Client: My target is the bacterial histidine biosynthesis bifunctional protein HisIE: MTNYKIDFSKGLVPAILQDNQTKQVLMLGYMNQEAFDKTIEDGVVCFYSRSKQRLWTKGETSGHTQRVKDIHVDCDNDTILIDVIPNGPTCHTGSPKLF

My starting binder is a nanobody: QVQLVESGGGLVQAGGSLRLSCAVSGRVSYYAPVGWFRQAPGKEREFVATIRWSDGKTLYADSVKGRFTISRDTAKNMVFLQMNSLKIEDTALYYCAVPDAVLGKGGDNPNKFDYWGQGTQVTVSS

Predicted structure:
């Protein structure tokens, strides 16, 4: 098991969501320490919105939350990869993927 | 493949102590909890305690608070349940379990756990 020491002191850390089954990249968001801690506590992905300067849980309005299967950090410790089990479409068009 | 192996069960007098062990192997999320559950004959599985692997955060059933302590050894990939002040009603088959995801809420719900050991019997006599 990898010991994740993500450094939030230099600002937001990008977090990539990947579908656990298909391995498709679903979206990119950003986290501060609070958003990361809430993600672990809730078991669903929580980002920090730069434009609104607040936390937001992906899918909080639509109900299409992104359940966390596992979390990885790249070898440079500057990007978070989250394996997710999507609960419905990831984007507003009904598609399960962003790309 | 995830495997869980419980050990340390046995016969003990009421008021006594036992320490259960759970060896965890295979790929398990660093942020997932490991839980202890128990099942007495004719009853459903009941939550005992969980520990989150990453930070050691614990949750206990009210019936065992103050008597049982869950802990982990990260180097050995093991989880332990120290059971003190045992009562006859603690008699059960004890299981360790892990979910196939990072749990938020529901760590006290056995239906949220996906991988289970075979269990170790604890029998408390008067």
């Amino acid at each position: 098991m990898t010991n994740y020491k993500i450094d939030f002191s230099k600002g937001l850390v990008p977090a990539i969501l990947q579908d656990n089954q298909t391995k498709q990249v679903l979206m990119l968001g950003y986290m501060n320490q609070e958003a990361f801690d809430k993600t672990i506590e809730d078991g669903v992905v929580c980002f920090y919105s730069r434009s609104k300067q607040r936390l937001w849980t992906k899918g909080e309005t639509s109900g299409h939350t992104q359940r966390v299967k596992d979390i990885h950090v790249d070898c440079d410790n500057d990007t978070i990869l989250i394996d997710v089990i999507p609960n419905g479409p990831t984007c507003h068009t009904g598609s399960p993927k962003l790309f | 493949q995830v495997q869980l192996v419980e050990s340390g069960g046995g016969l003990v007098q009421a008021g006594g102590s036992l320490r259960l062990s759970c060896a965890v192997s295979g790929r398990v999320s660093y942020y997932a909890p490991v839980g202890w559950f128990r099942q007495a004959p004719g009853k459903e599985r009941e939550f005992v305690a969980t520990i989150r692997w990453s930070d050691g955060k614990t949750l206990y059933a009210d019936s065992v608070k103050g008597r049982f302590t869950i802990s982990r050894d990260t180097a050995k990939n093991m989880v332990f349940l120290q059971m003190n002040s045992l009562k006859i009603e603690d008699t059960a088959l004890y299981y360790c379990a892990v979910p196939d995801a990072v749990l938020g809420k529901g760590g006290d719900n056995p239906n949220k756990f996906d991988y289970w050991g075979q269990g170790t019997q604890v029998t408390v006599s008067s």

How does it sit on the target?

Consultant: All three CDR loops take part. Numbering each chain sequentially, CDR1 rests Y31 against the target's hydrophobic F36, I40 and I71, reaches its D70 with R27 and S29, and lays Y30 along its N-terminus. In CDR2, R52 and K57 form salt bridges with target E41. In CDR3, D100 pairs with target K69, while V102 lies against target V68, their backbones hydrogen-bonded. Every structure and outcome here is a computational prediction about the interface, not a measurement.

Client: Would G104→E in the binder be a gain or a loss for binding?

Consultant: A predicted loss. G104 in CDR3 only grazes target E41, D42 and G43, and with glutamate there the nanobody has no reliable placement. A larger, negative residue probably fits poorly beside those acidic side chains. The starting design remains our baseline.

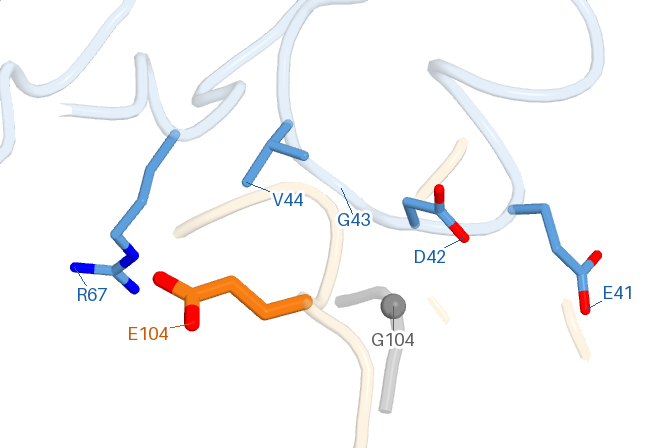
G104→E near target E41, D42 and G43, with the old side chain gray, the new one orange and target residues blue. Here and below, any dashes link polar atoms that lie close in one sampled model; the text goes by what most predictions agree on, which may be fewer bonds.

Client: Does S29→Y + Y31→T + A101→M + L103→I undermine what the baseline does well?

Consultant: Yes, severely: the prediction finds no convincing complex. The variant replaces both the serine that bonds to target D70 and the ring covering F36, I40 and I71. Either could matter, but their effects can't be separated from those of the CDR3 edits.

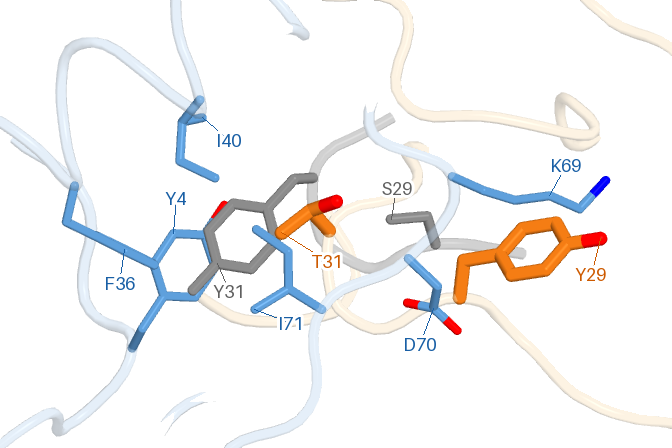
Y31→T + S29→Y beside target F36, I40, D70 and I71.

Client: Does V102→Q weaken or strengthen binding?

Consultant: It greatly weakens predicted binding. Valine sits against target V68, whereas glutamine leaves the docking uncertain. A flexible, polar side chain likely suits neither that hydrophobic contact nor the backbone pairing beside it.

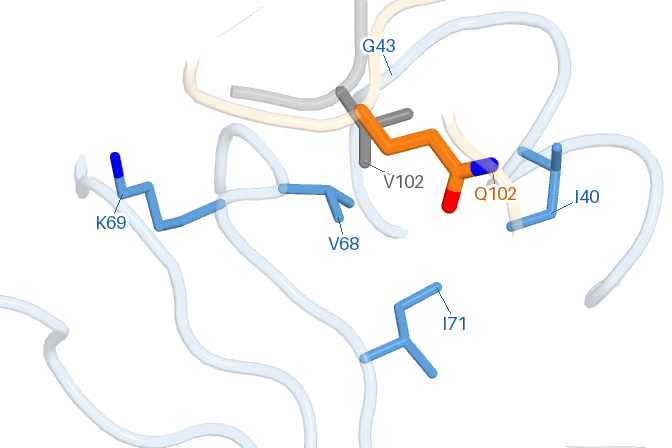
V102→Q among target I40, V68 and I71.

Client: Would Y31→W + D100→Y + L103→V be a gain or a loss?

Consultant: A computed gain, and this becomes the baseline. W31 keeps tyrosine's hydrophobic partners, adds target Y4 and hydrogen-bonds to the backbone of I71. Y100 gives up the salt bridge to target K69, instead lying against K69 and I85 and bonding to N20. V103 has no lasting contact. Elsewhere, binder K105 gains a backbone bond to target E41, and binder Y30 leaves the target's first residues. The larger rings plausibly help, though this variant isolates neither.

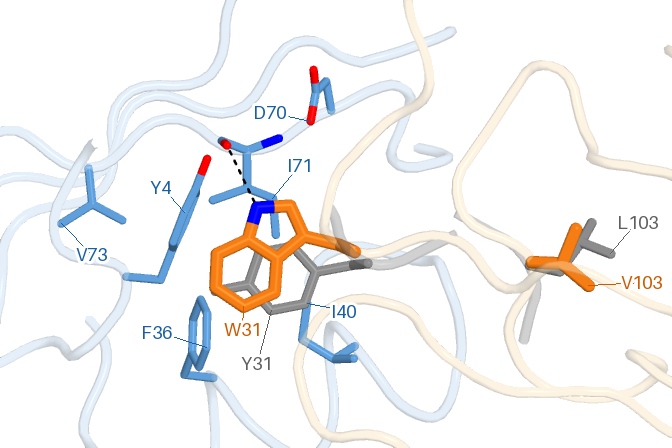
Y31→W + L103→V, shown with target Y4, F36, I40 and I71.

Client: Does S29→K + A101→R + K105→R undermine the new baseline?

Consultant: Yes, heavily, with no dependable binding mode predicted. In the baseline, S29 bonds to target D70, A101 touches K69, and K105 forms a salt bridge with D42. Long, positive side chains near target K69 may bring crowding and repulsion, but no single edit can be blamed.

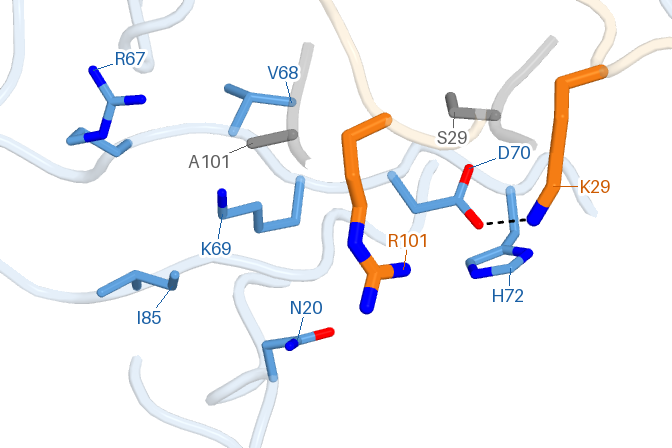
A101→R + S29→K near target R67, K69 and D70.

Client: Does V102→I weaken or strengthen binding?

Consultant: Neither; predicted binding is steady. Isoleucine preserves the packing and backbone bond with target V68 and also reaches I71. The extra carbon fits without a clear benefit, so the baseline keeps valine.

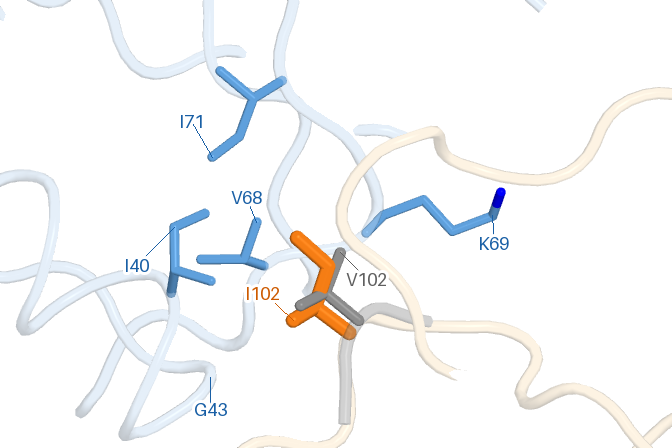
V102→I beside target V68 and I71.

Client: Would R52→Y + Y100→Q + K105→N be a gain or a loss?

Consultant: A large predicted loss. The variant removes the positive charges facing target E41 and D42, along with the ring lying on K69 and I85, and no clear placement emerges. Any of these could contribute.

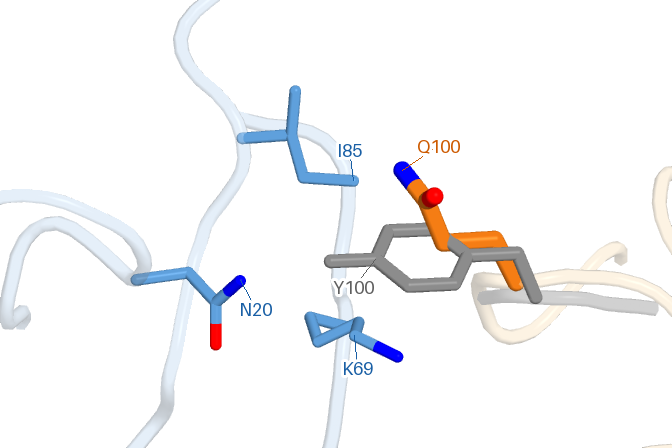
Y100→Q near target N20, K69 and I85.

Client: Does Y100→H undermine the baseline?

Consultant: Yes, the modelled interface is worse. Histidine holds on to target K69 but loses the hydrogen bond to N20 and the contact with I85. Its smaller ring seems too short to span the site, so tyrosine stays.

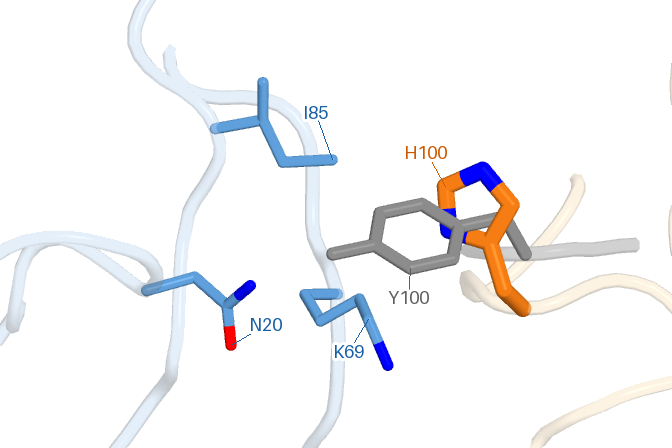
Y100→H with target N20, K69 and I85.

Client: Does Y30→K + A32→G + V102→I + G107→Q weaken or strengthen binding?

Consultant: It strengthens predicted binding, and all four edits carry forward. K30 leans on target Y4 as tyrosine does in the baseline, I102 adds target I71, and G32 and Q107 make no consistent contact. Binder S54 now meets target Y4, while binder A101 slips off K69. Since V102→I alone is neutral, the other edits or the combination presumably matter, but the contacts don't show how.

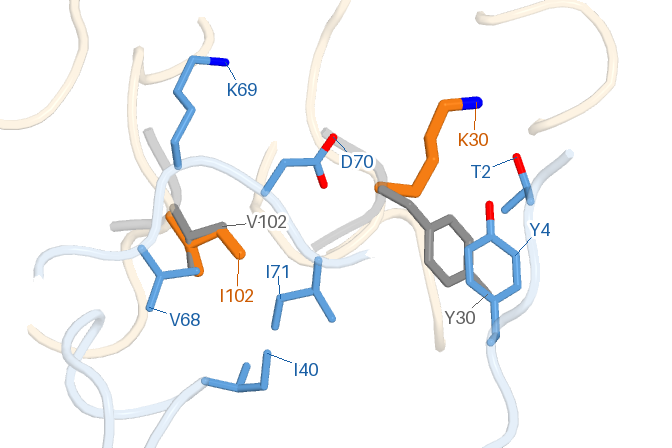
V102→I + Y30→K with target Y4, V68 and I71.

Client: Would V28→P be a gain or a loss?

Consultant: A predicted gain, so proline joins the baseline. V28 has no stable partner, whereas P28 bonds through its backbone to target K69. Its neighbors gain hydrogen bonds too: S29 to the backbone of K69, and the K30 backbone to target Y4 and D70. Some packing goes, including binder I102 against target I71. Proline restricts backbone motion and may hold CDR1 in a shape suited to these bonds.

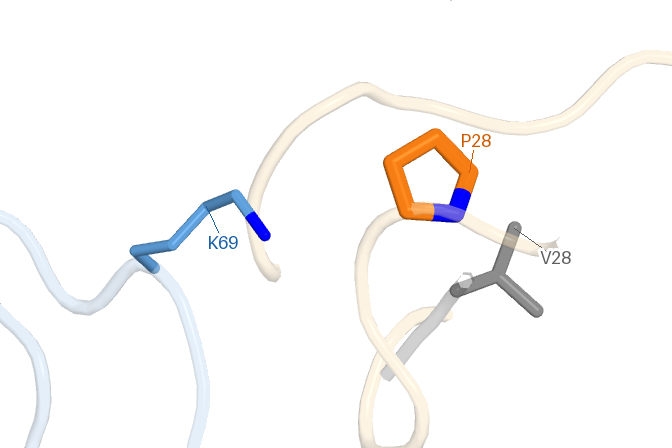
V28→P beside target K69.

Client: Does I102→R undermine what the baseline does well?

Consultant: Yes, the computed result is far worse. I102 nestles among target I40, G43 and V68, with backbone bonds to V68 and K69. Arginine yields no credible complex. As with glutamine, a long polar side chain appears ill-suited to this hydrophobic spot.

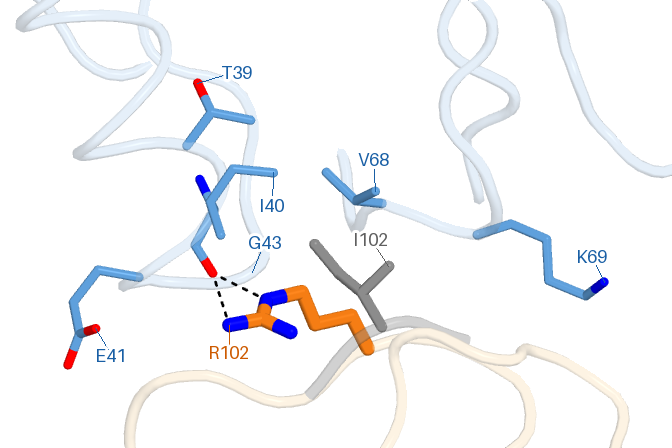
I102→R among target I40, G43, V68 and K69.

Client: Does W31→R + S54→A + G104→A weaken or strengthen binding?

Consultant: It sharply weakens predicted binding, and the nanobody's position becomes uncertain. Putting a charge where W31 covers target Y4, F36, I40 and I71 is a likely cause. However, S54 also touches target Y4 and G104 may have little room, so the blame can't be assigned.

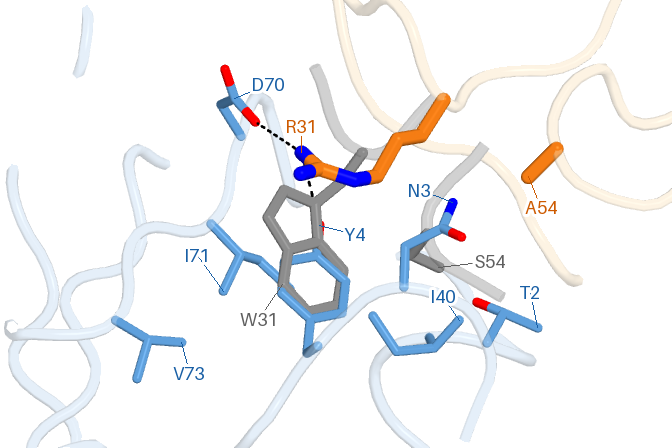
W31→R + S54→A near target Y4, I40 and I71.

Client: Would A101→S be a gain or a loss?

Consultant: Neither one, as modelled. Alanine is back against target K69 in this baseline, and serine sits there too, its hydroxyl finding no target partner. Binder K105 gains packing against target D42, while I102 loses its backbone bond to K69. The baseline is unchanged.

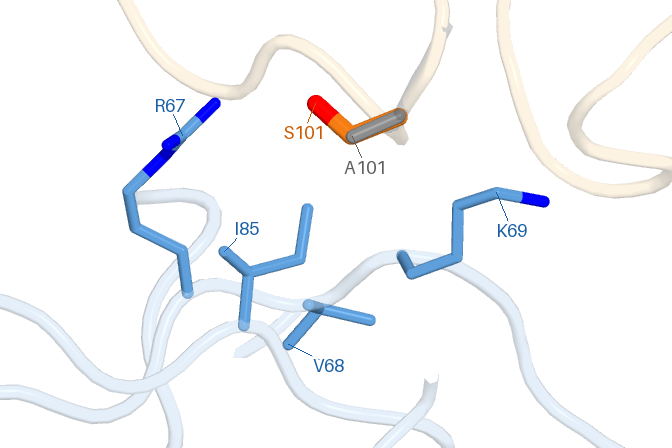
A101→S beside target R67, V68 and K69.

Client: Does Y100→Q on its own undermine the baseline?

Consultant: Yes, badly, leaving no well-defined complex in the prediction. Tyrosine bonds to target N20 and covers K69 and I85. Glutamine can hydrogen-bond but has no ring. Together with the milder loss for histidine, this suggests that both aromatic surface and reach matter.

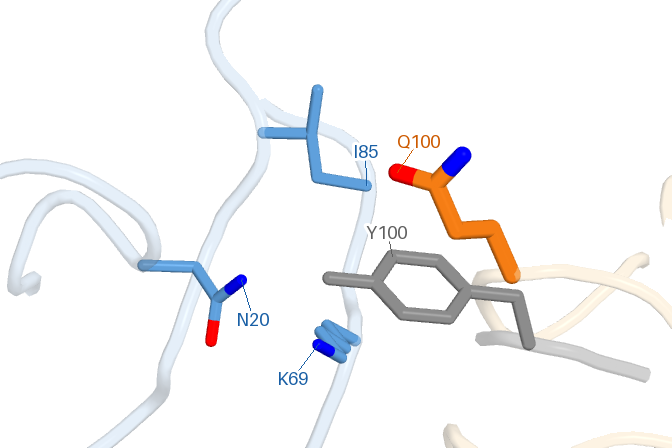
Y100→Q alongside target N20, K69 and I85.

Client: Does A101→T weaken or strengthen binding?

Consultant: It strengthens predicted binding and enters the baseline. Threonine still rests on target K69, with the same shifts at binder K105 and I102 that serine produces, so the contacts don't explain the difference. Its branched side chain may favor an extended backbone beside the target's strand.

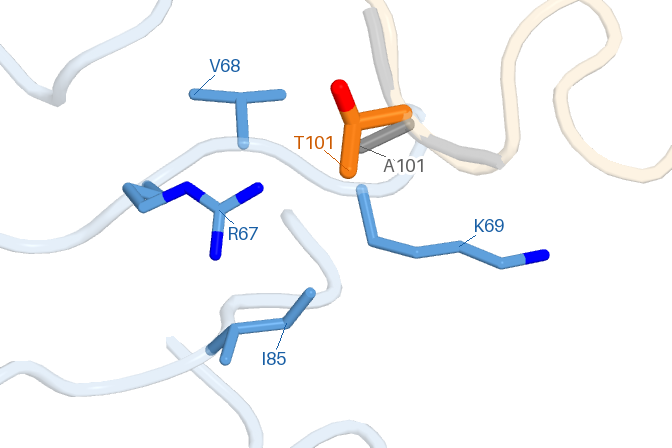
A101→T beside target R67, V68 and K69.

Client: Would W31→Y be a gain or a loss?

Consultant: A large computed loss. Tyrosine keeps target Y4 and I71 but loses F36, I40 and the hydrogen bonds to D70 and I71. Binder K30 and W53 also lose contacts with target Y4. Although tyrosine reaches F36 and I40 in the starting design, the edited loop seems to depend on tryptophan's larger ring and its NH donor.

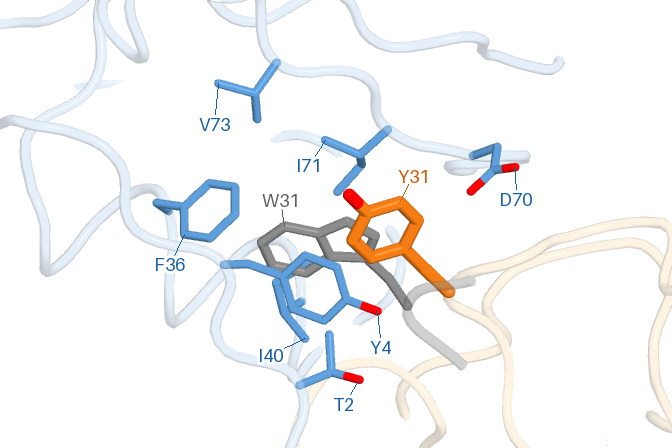
W31→Y among target Y4, F36, I40 and I71.

Client: Does S54→F undermine the baseline?

Consultant: No, it keeps pace in the prediction. Phenylalanine retains serine's contact with target Y4 and adds I40. There appears to be room for a ring but little reward, so serine stays.

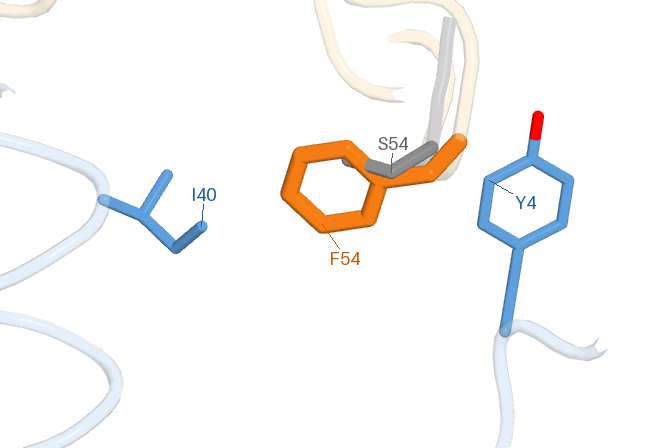
S54→F beside target Y4 and I40.

Client: Does R52→D weaken or strengthen binding?

Consultant: It is expected to weaken binding greatly. R52 lies across target I40 and forms a salt bridge with E41, and with aspartate no trustworthy arrangement appears. The short, negative side chain probably forfeits that packing and repels E41.

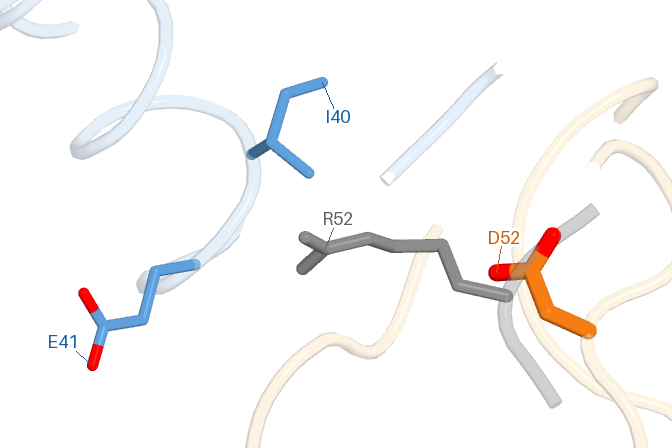
R52→D beside target I40 and E41.

Client: Which design comes out best overall?

Consultant: The current baseline, carrying V28→P + Y30→K + Y31→W + A32→G + D100→Y + A101→T + V102→I + L103→V + G107→Q. Its interface is confidently modelled, and its predicted binding is far better than the starting design's.

Its sequence is: QVQLVESGGGLVQAGGSLRLSCAVSGRPSKWGPVGWFRQAPGKEREFVATIRWSDGKTLYADSVKGRFTISRDTAKNMVFLQMNSLKIEDTALYYCAVPYTIVGKGQDNPNKFDYWGQGTQVTVSS

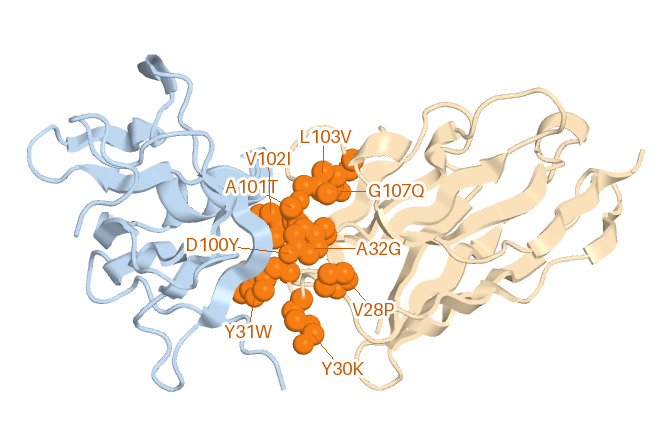
The whole final complex, with the target pale blue, the binder pale orange and side chains that differ from the start as orange spheres.

Client: So what does this target want from a binder?

Consultant: The predictions favor hydrophobic packing bordered by backbone hydrogen bonds and complementary charges. In CDR1, that means tryptophan at 31 over target Y4, F36, I40 and I71, and proline at 28, with the loop bonding along target K69 and D70.

In CDR3, they favor tyrosine at 100 to span target N20, K69 and I85, threonine at 101, and valine or isoleucine at 102 against target V68. The target's acidic E41 and D42 are met by binder R52, K57 and K105, though only R52 is tested alone. Binder position 54 accepts either serine or phenylalanine.

They argue against acidic residues at binder positions 52 and 104, long polar side chains at 102, and smaller replacements for W31 or Y100. An added contact alone does not reliably improve predicted binding.